The target is a filamentous hemagglutinin N-terminal domain-containing protein from Providencia.

Target sequence: MILNEINSNSATTLNGMIEVAGGKAQVIVANASGITCNNCGFINTNRTTLTTGKVELANEGSIANYNVQQGKIAINGRLDTNSPTDLIARSVAINGI

Starting nanobody, numbered sequentially: QVQLVESGGGLVQPGGSLRLSCAASRSISDLDEVGWYRQAPGKERESVASHLSELLLRYADSVKGRFTISRDNAKNTVYLQMNSLKPEDTAVYYCTTYRYEDDERSWGQGTQVTVSS

Predicted starting complex, target first:
Amino acid sequence: MILNEINSNSATTLNGMIEVAGGKAQVIVANASGITCNNCGFINTNRTTLTTGKVELANEGSIANYNVQQGKIAINGRLDTNSPTDLIARSVAINGI
Amino acid sequence: QVQLVESGGGLVQPGGSLRLSCAASRSISDLDEVGWYRQAPGKERESVASHLSELLLRYADSVKGRFTISRDNAKNTVYLQMNSLKPEDTAVYYCTTYRYEDDERSWGQGTQVTVSS
Repeated sequence: MILNEINSNSATTLNGMIEVAGGKAQVIVANASGITCNNCGFINTNRTTLTTGKVELANEGSIANYNVQQGKIAINGRLDTNSPTDLIARSVAINGI
Repeated sequence: QVQLVESGGGLVQPGGSLRLSCAASRSISDLDEVGWYRQAPGKERESVASHLSELLLRYADSVKGRFTISRDNAKNTVYLQMNSLKPEDTAVYYCTTYRYEDDERSWGQGTQVTVSS
């Protein structure tokens, strides 16, 4: 599991292809300030999660909860992935293909 | 603030290769994002390739499959291997870093890459 938890006042913008180096892994991108995908994609993932929630881990290191308080996810154009993909926010906008 | 020094630019023929280096003034293990942008004359600076984390890489569509980003944590150095270079790749290449804790982005001074016959 690769957890990319962003503590910023600015939303994360994802452009282009995002690749896991080495072995296939679950990827989580978390930013409470928002996430925007502008024709983005994921390669070499077994599960992809985009969330505006804070990630809460269980004692064994698995995901216990996503605590979503604010922020939006926007998908502008293509989200290209070959694995199960979660979008977890109070607001998700899907704009075009 | 992180100081960044790029090297490895130059003149190369189409189809050629170059390897860019970026030396950082602090441990790149302490940085959240490290990567490369480029700017051609009269154009806006654009993202090329980044480590979003040590194992999470981002490539622009225009360079995917031709460029490879890598890092050497012991040397505090980020690399960009550029293969199958095209005239459209001609630009000043900038190393950049970001640290979430400080909300701070740093830029190098750039290295010129020219792809021409």

All structures and binding outcomes here were estimated by computation, and none has been measured.

## Mutant 1: Y59L

In the binder's CDR2, Y59 formed a backbone-to-backbone hydrogen bond with target M17. As a result of Y59L, much affinity was predicted to be lost relative to the starting design, and the binder could no longer be placed reliably. Leucine can make the same backbone bond, so that contact does not explain the loss. The ring may have helped support the local structure.

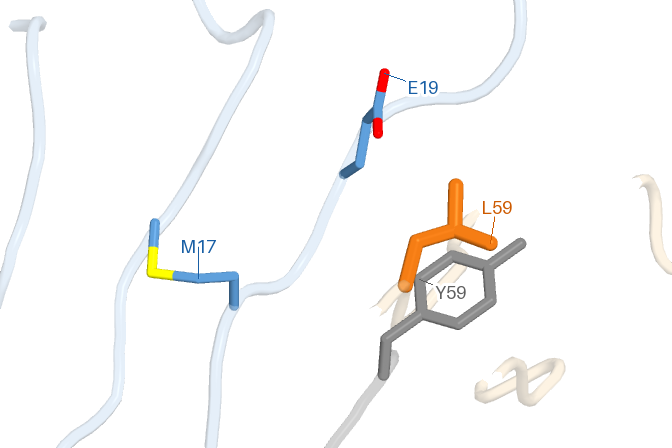
Y59L near target M17 and E19, with the old side chain gray, the new one orange and target residues blue. These views use one predicted model apiece and draw its polar contacts as dashes; the text counts only contacts that most of the models share.

## Mutant 2: L52R + Y98F

Binder L52, in CDR2, packed against target I18, while Y98, in CDR3, grazed target S8. The pair was a large predicted regression from the starting design, with no dependable binding mode. A charged arginine is a plausible misfit against isoleucine, though Y98F may have contributed.

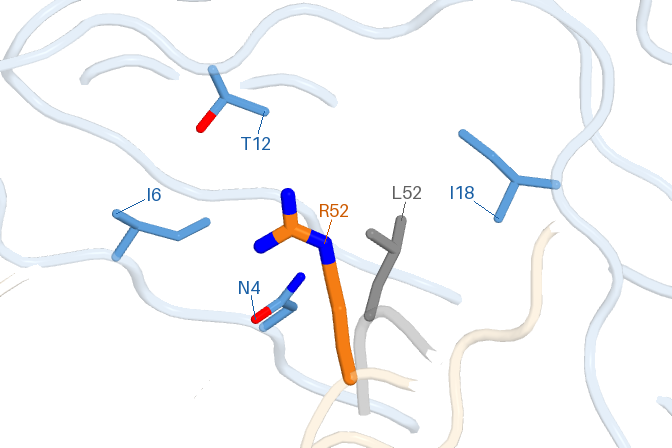
L52R with target N4, I6, T12 and I18.

## Mutant 3: Y100F + D103F

In CDR3, binder Y100 rested on target I6, and D103 lightly touched target S8. This mutant was predicted to be strongly affinity-lowering, and its pose was uncertain. Both mutations removed hydrogen-bonding groups beside a largely polar target loop, which may have been a poor trade for extra hydrophobic surface.

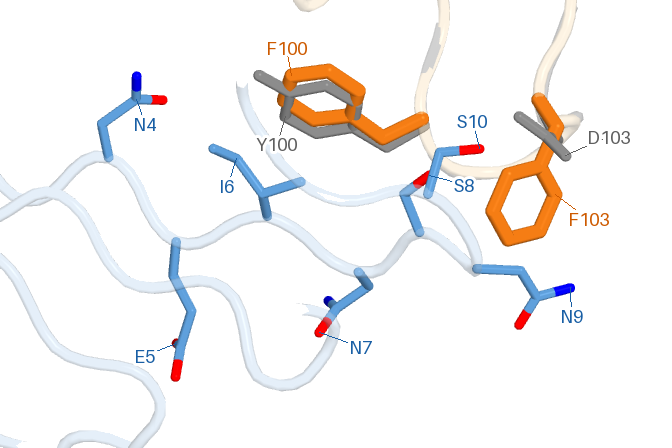
Y100F + D103F laid onto the earlier pose, beside target N4 through S10.

## Mutant 4: L52E + R58T

Binder L52 and R58 both leaned on target I18. With L52E + R58T, predicted binding was far looser than in the starting design, and no convincing complex emerged. Glutamate puts a charge beside a nonpolar side chain, and threonine lacks arginine's reach, so either could have disrupted the packing.

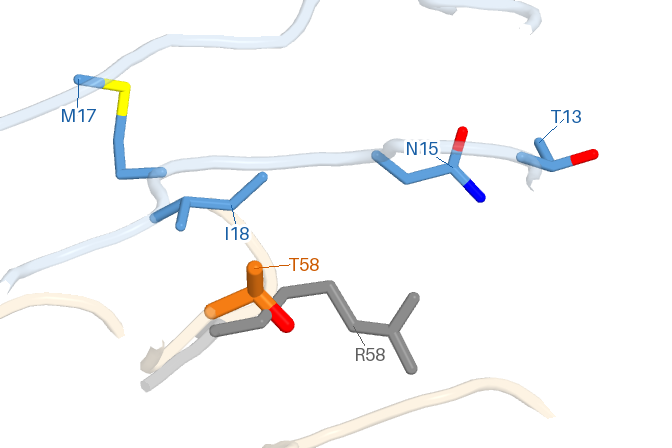
R58T laid onto the earlier pose, near target T13, N15, M17 and I18.

## Mutant 5: Y100F

This mutation removed only the hydroxyl from binder Y100, the residue lying against target I6. Predicted binding went down, and the pose became unreliable. Phenylalanine keeps the ring, so the hydroxyl appears to matter, although the contacts revealed no hydrogen bond to explain why. The starting design remained the best design so far.

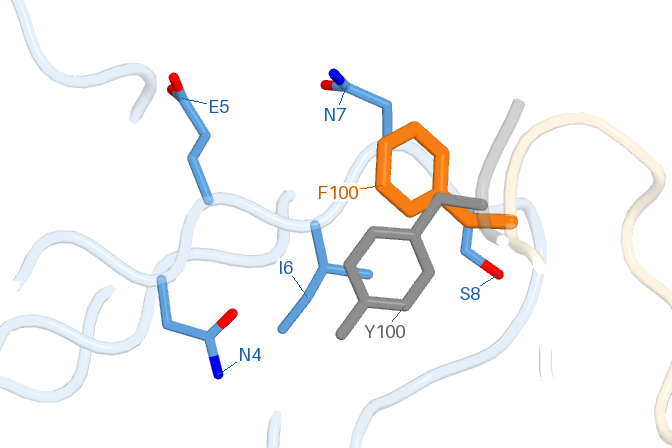
Y100F beside target N4 through S8.

## Mutant 6: E101P + D102N

Neither E101 nor D102, in the binder's CDR3, had a consistent target contact. With these mutations, affinity was predicted to be gained, and the pair was carried forward.

P101 now brushed target N7, while N102 still had no regular partner. The neighboring binder residue D103, however, gained a hydrogen bond to target S8. Proline restricts the backbone, and the pair removed two negative charges, so either effect could have settled CDR3 into a better position.

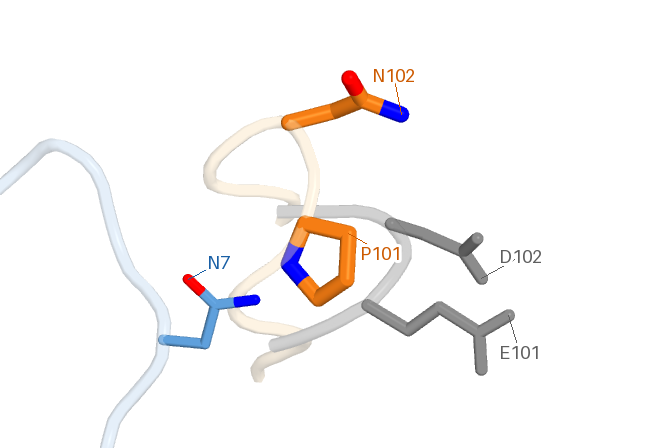
E101P + D102N near target N7.

## Mutant 7: L52H + R58I

Binder L52 and R58 still shared target I18 as their packing partner. This mutant was a large predicted step back from the best design so far and had no trustworthy pose. Histidine is flatter and more polar than leucine and may have fitted poorly, but isoleucine's effect at position 58 could not be separated out.

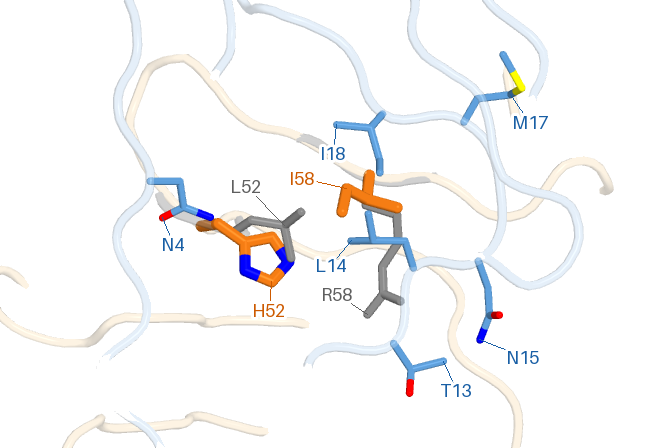
L52H + R58I laid onto the earlier pose, near target N4, L14, N15 and I18.

## Mutant 8: L55F + L56H

In CDR2, binder L55 made a backbone-to-backbone hydrogen bond with target A21, and L56 nestled against target N4, I18 and V27. The mutant was predicted to lower affinity sharply, leaving the binder's position unresolved. Histidine probably suited the mostly hydrophobic surroundings of position 56 poorly, though the bulkier phenylalanine could also have disturbed the backbone pairing.

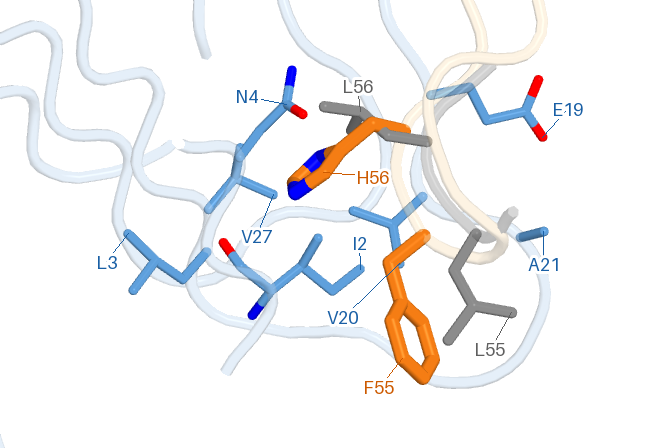
L55F + L56H laid onto the earlier pose, near target I2, N4, A21 and V27.

## Mutant 9: S53G + Y100F

Binder S53, in CDR2, skimmed target I2 and N4, while Y100 now lay along target I6, N7 and S8. Binding was predicted to be far looser than in the best design so far, without a reliable pose. Y100F had already been unfavorable alone in the starting design. Glycine may have added a cost by making CDR2 more flexible.

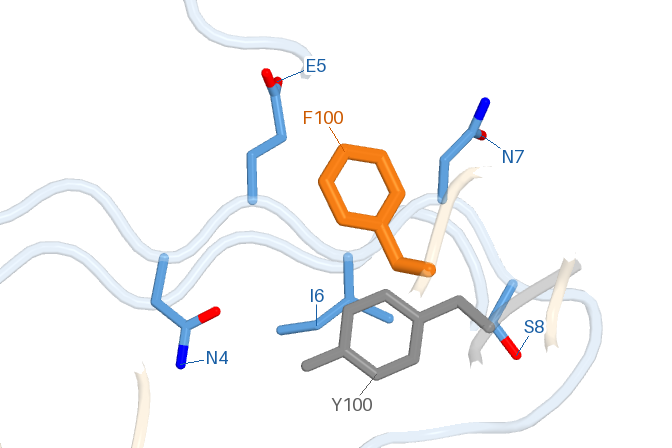
Y100F alongside target N4 through S8.

## Mutant 10: R58L + R99K

Binder R58 packed against target I18, whereas R99, in CDR3, had no persistent contact. Predicted binding went up, and this mutant became the best design so far.

L58 kept the contact with target I18 and also reached target L14, while K99 found no steady partner. A nonpolar side chain meeting nonpolar neighbors is an attractive explanation, but neither mutation was tried alone.

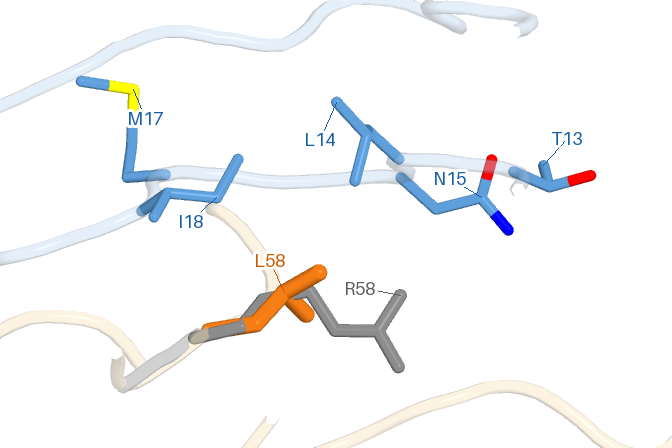
R58L among target T13, L14, N15, M17 and I18.

## Mutant 11: S53K

Binder S53 had only glancing contact with target I2 and N4. As a result of S53K, predicted affinity fell steeply, and the complex could not be modelled with confidence. A light contact need not mean spare room: the long, charged lysine may have crowded the target or distorted CDR2.

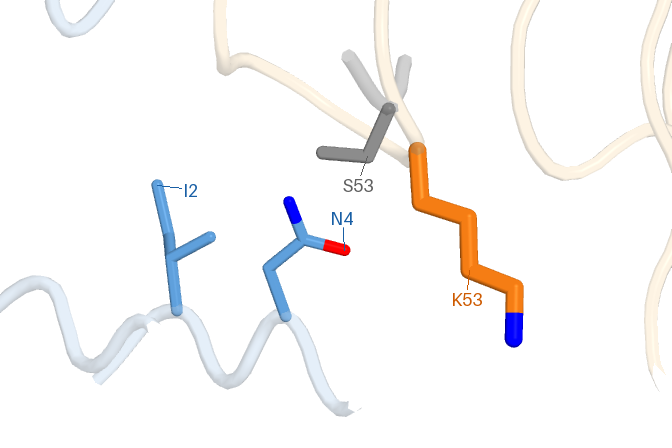
S53K beside target I2 and N4.

## Mutant 12: L57Y

In CDR2, binder L57 paired its backbone with target E19 and rested against target A21. L57Y was a large predicted regression from the best design so far, with no well-defined pose. Backbone pairing holds two chains close together, and the larger, rigid ring may have been hard to accommodate there.

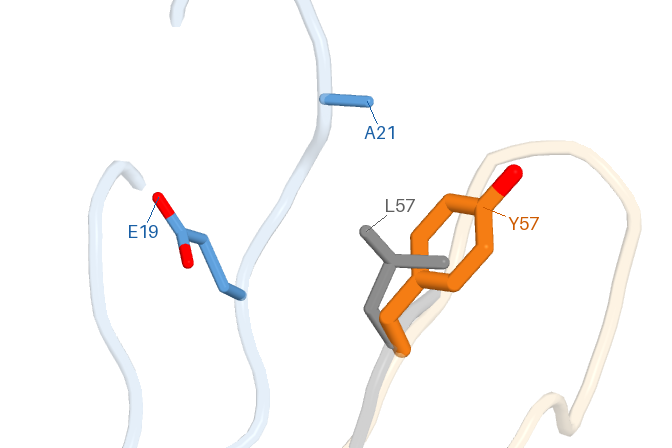
L57Y beside target E19 and A21.

## Mutant 13: L52R + S53I

Binder L52 sat against target I18, and S53 just reached target I2 and N4. This mutant was predicted to be strongly affinity-lowering and gave no credible pose. Charge at position 52 and extra bulk at 53 were both suspects. Every replacement of L52 had been charged or polar and had scored poorly, but each came with a second mutation.

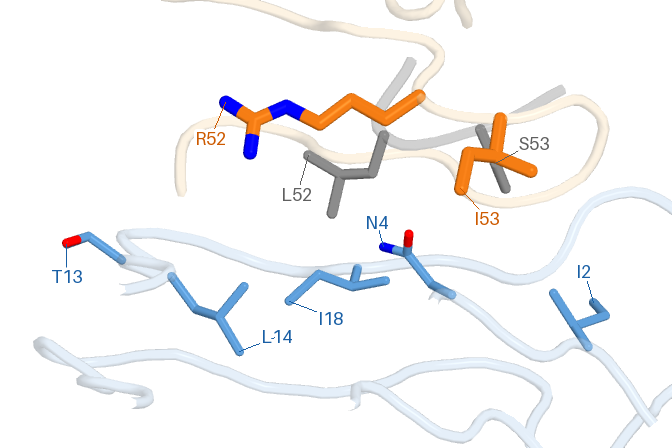
L52R + S53I near target I2, N4, T13, L14 and I18.

## Mutant 14: Y98K

Binder Y98 made only a marginal contact with target S8. With Y98K, predicted binding was far tighter than in the best design so far, and the mutation was kept.

K98 itself had no consistent target contact, but binder P101 gained a backbone-to-backbone hydrogen bond with target N9. The benefit was therefore probably indirect, with the exchange of a bulky ring for a flexible, charged chain letting CDR3 sit better against the target loop.

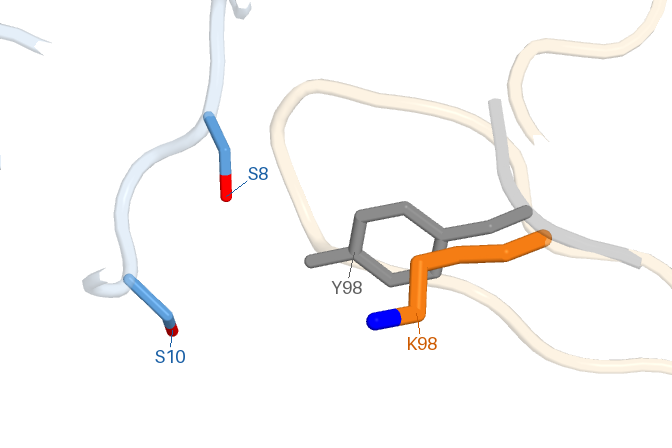
Y98K near target S8 and S10.

## Mutant 15: S53Q

Binder S53 now grazed only target N4. Predicted binding dropped far below that of the best design so far, and the pose was again uncertain. Glutamine is polar and uncharged, like serine, so charge alone could not account for this position's sensitivity. Together with S53K, the result suggested a need for serine's small size or its particular hydroxyl geometry.

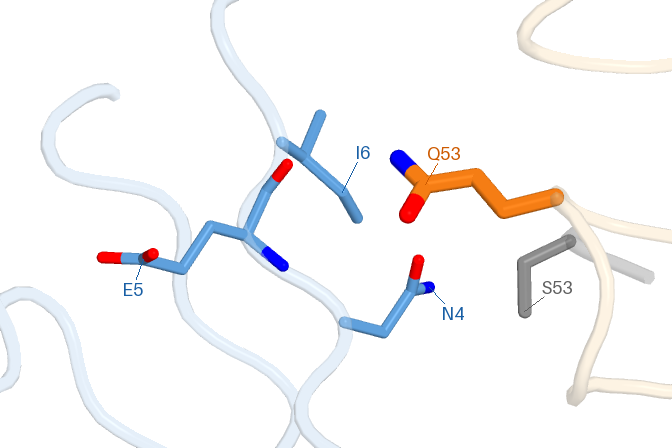
S53Q laid onto the earlier pose, near target N4, E5 and I6.

## Mutant 16: L58R + P101R

Binder L58 packed against target I18, and P101 shared a backbone hydrogen bond with target N9. With these mutations, affinity was predicted to be lost relative to the best design so far.

R58 touched target I18 and N15 and hydrogen-bonded to the latter, but R101 lost the N9 bond and only brushed target N7. Binder Y100 also lost its packing with target N7 and S8, as did binder L55 with target I2. Removing proline may have loosened CDR3, although the two mutations were not separated. A new hydrogen bond did not guarantee a better interface.

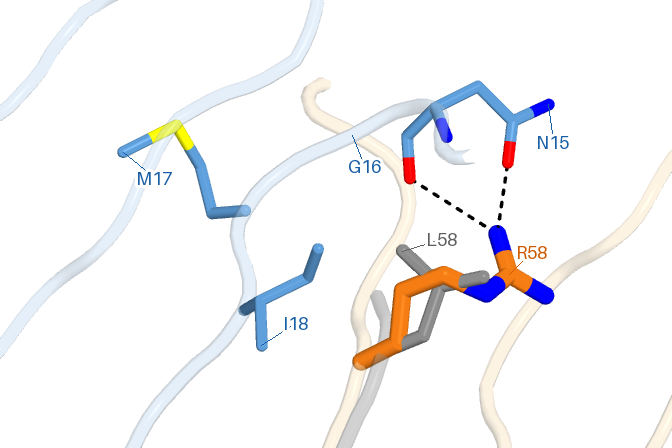
L58R near target N15, G16, M17 and I18.

## Mutant 17: D103L

Binder D103 was hydrogen-bonded to target S8. D103L was a predicted regression from the best design so far.

Leucine cannot make that side-chain bond and found no stable contact of its own. The hydrogen bonds from binder P101 and N102 to target N9 disappeared as well, suggesting that aspartate helped anchor this whole stretch of CDR3.

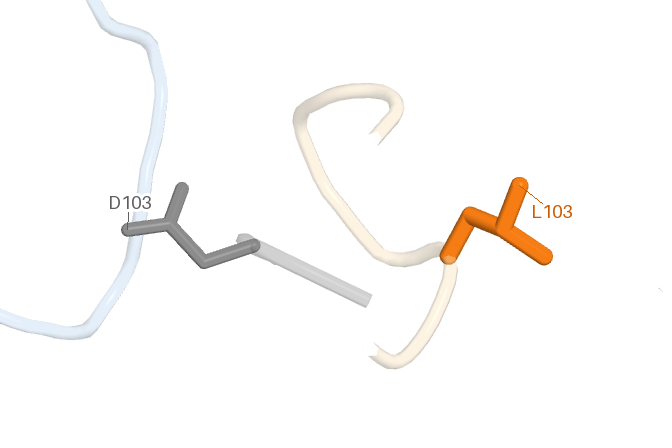
D103L with the old binder laid onto the new pose and no target residue close enough to draw.

## Mutant 18: Y59H + Y100F

Binder Y59 paired its backbone with target M17, and Y100 lay against target I6, N7 and S8. The mutant was predicted to be affinity-lowering relative to the best design so far.

H59 and F100 preserved those contacts, and binder P101 even gained further hydrogen bonding to target N9, so the contacts did not explain the decline. It agreed with the earlier Y100F result, though Y59H may have shared responsibility.

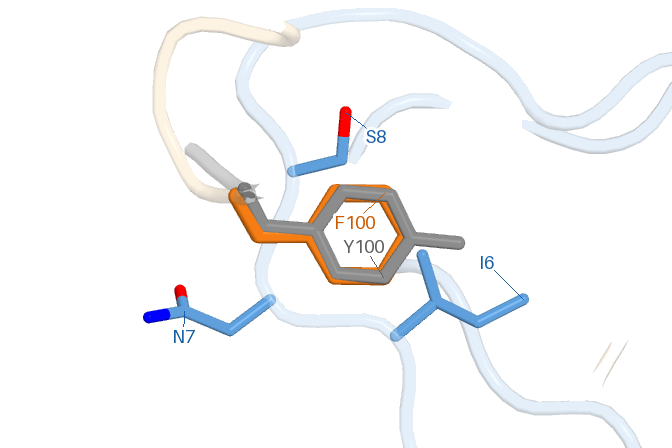
Y100F against target I6, N7 and S8.

## What the predictions favor

The overall best was mutant 14, carrying R58L + Y98K + R99K + E101P + D102N. It had a confidently modelled interface and was predicted to bind far better than the starting design.

Final sequence: QVQLVESGGGLVQPGGSLRLSCAASRSISDLDEVGWYRQAPGKERESVASHLSELLLLYADSVKGRFTISRDNAKNTVYLQMNSLKPEDTAVYYCTTKKYPNDERSWGQGTQVTVSS

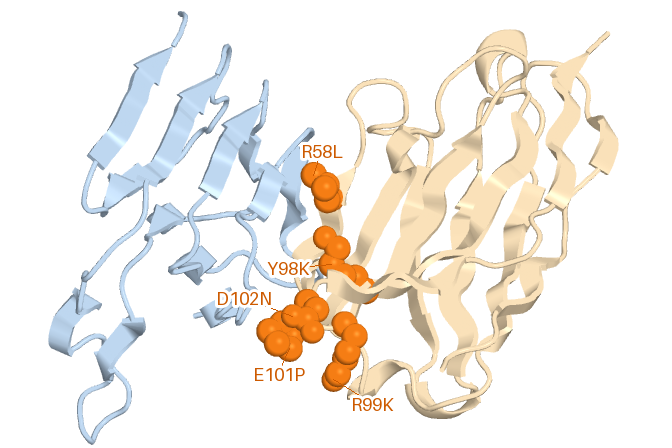
The final complex, with the target pale blue, the binder pale orange and side chains that differ from the start as orange spheres.

The predictions favor a leucine-rich CDR2 paired with the target strand around M17 and E19. Binder L55, L57 and Y59 make backbone bonds with target A21, E19 and M17, respectively. Binder L52, L56 and L58 gather around target I18, with L56 also meeting target N4 and V27. In the framework, D61 forms a salt bridge with target R78 and K64 packs against target I43, though neither was varied.

The target's loop from I6 to N9 appears to want a well-positioned CDR3 with polar partners. Binder Y100 supplies the packing, P101 and N102 hydrogen-bond to target N9, and D103 hydrogen-bonds to target S8. Lysine is favored over tyrosine at binder position 98 despite lacking a steady contact.

Single mutations argue against lengthening binder S53, putting tyrosine at 57 or leucine at 59, removing the Y100 hydroxyl, or making D103 hydrophobic. Paired mutations suggest, less firmly, keeping proline at 101 and avoiding polar or charged side chains at 52 and 56.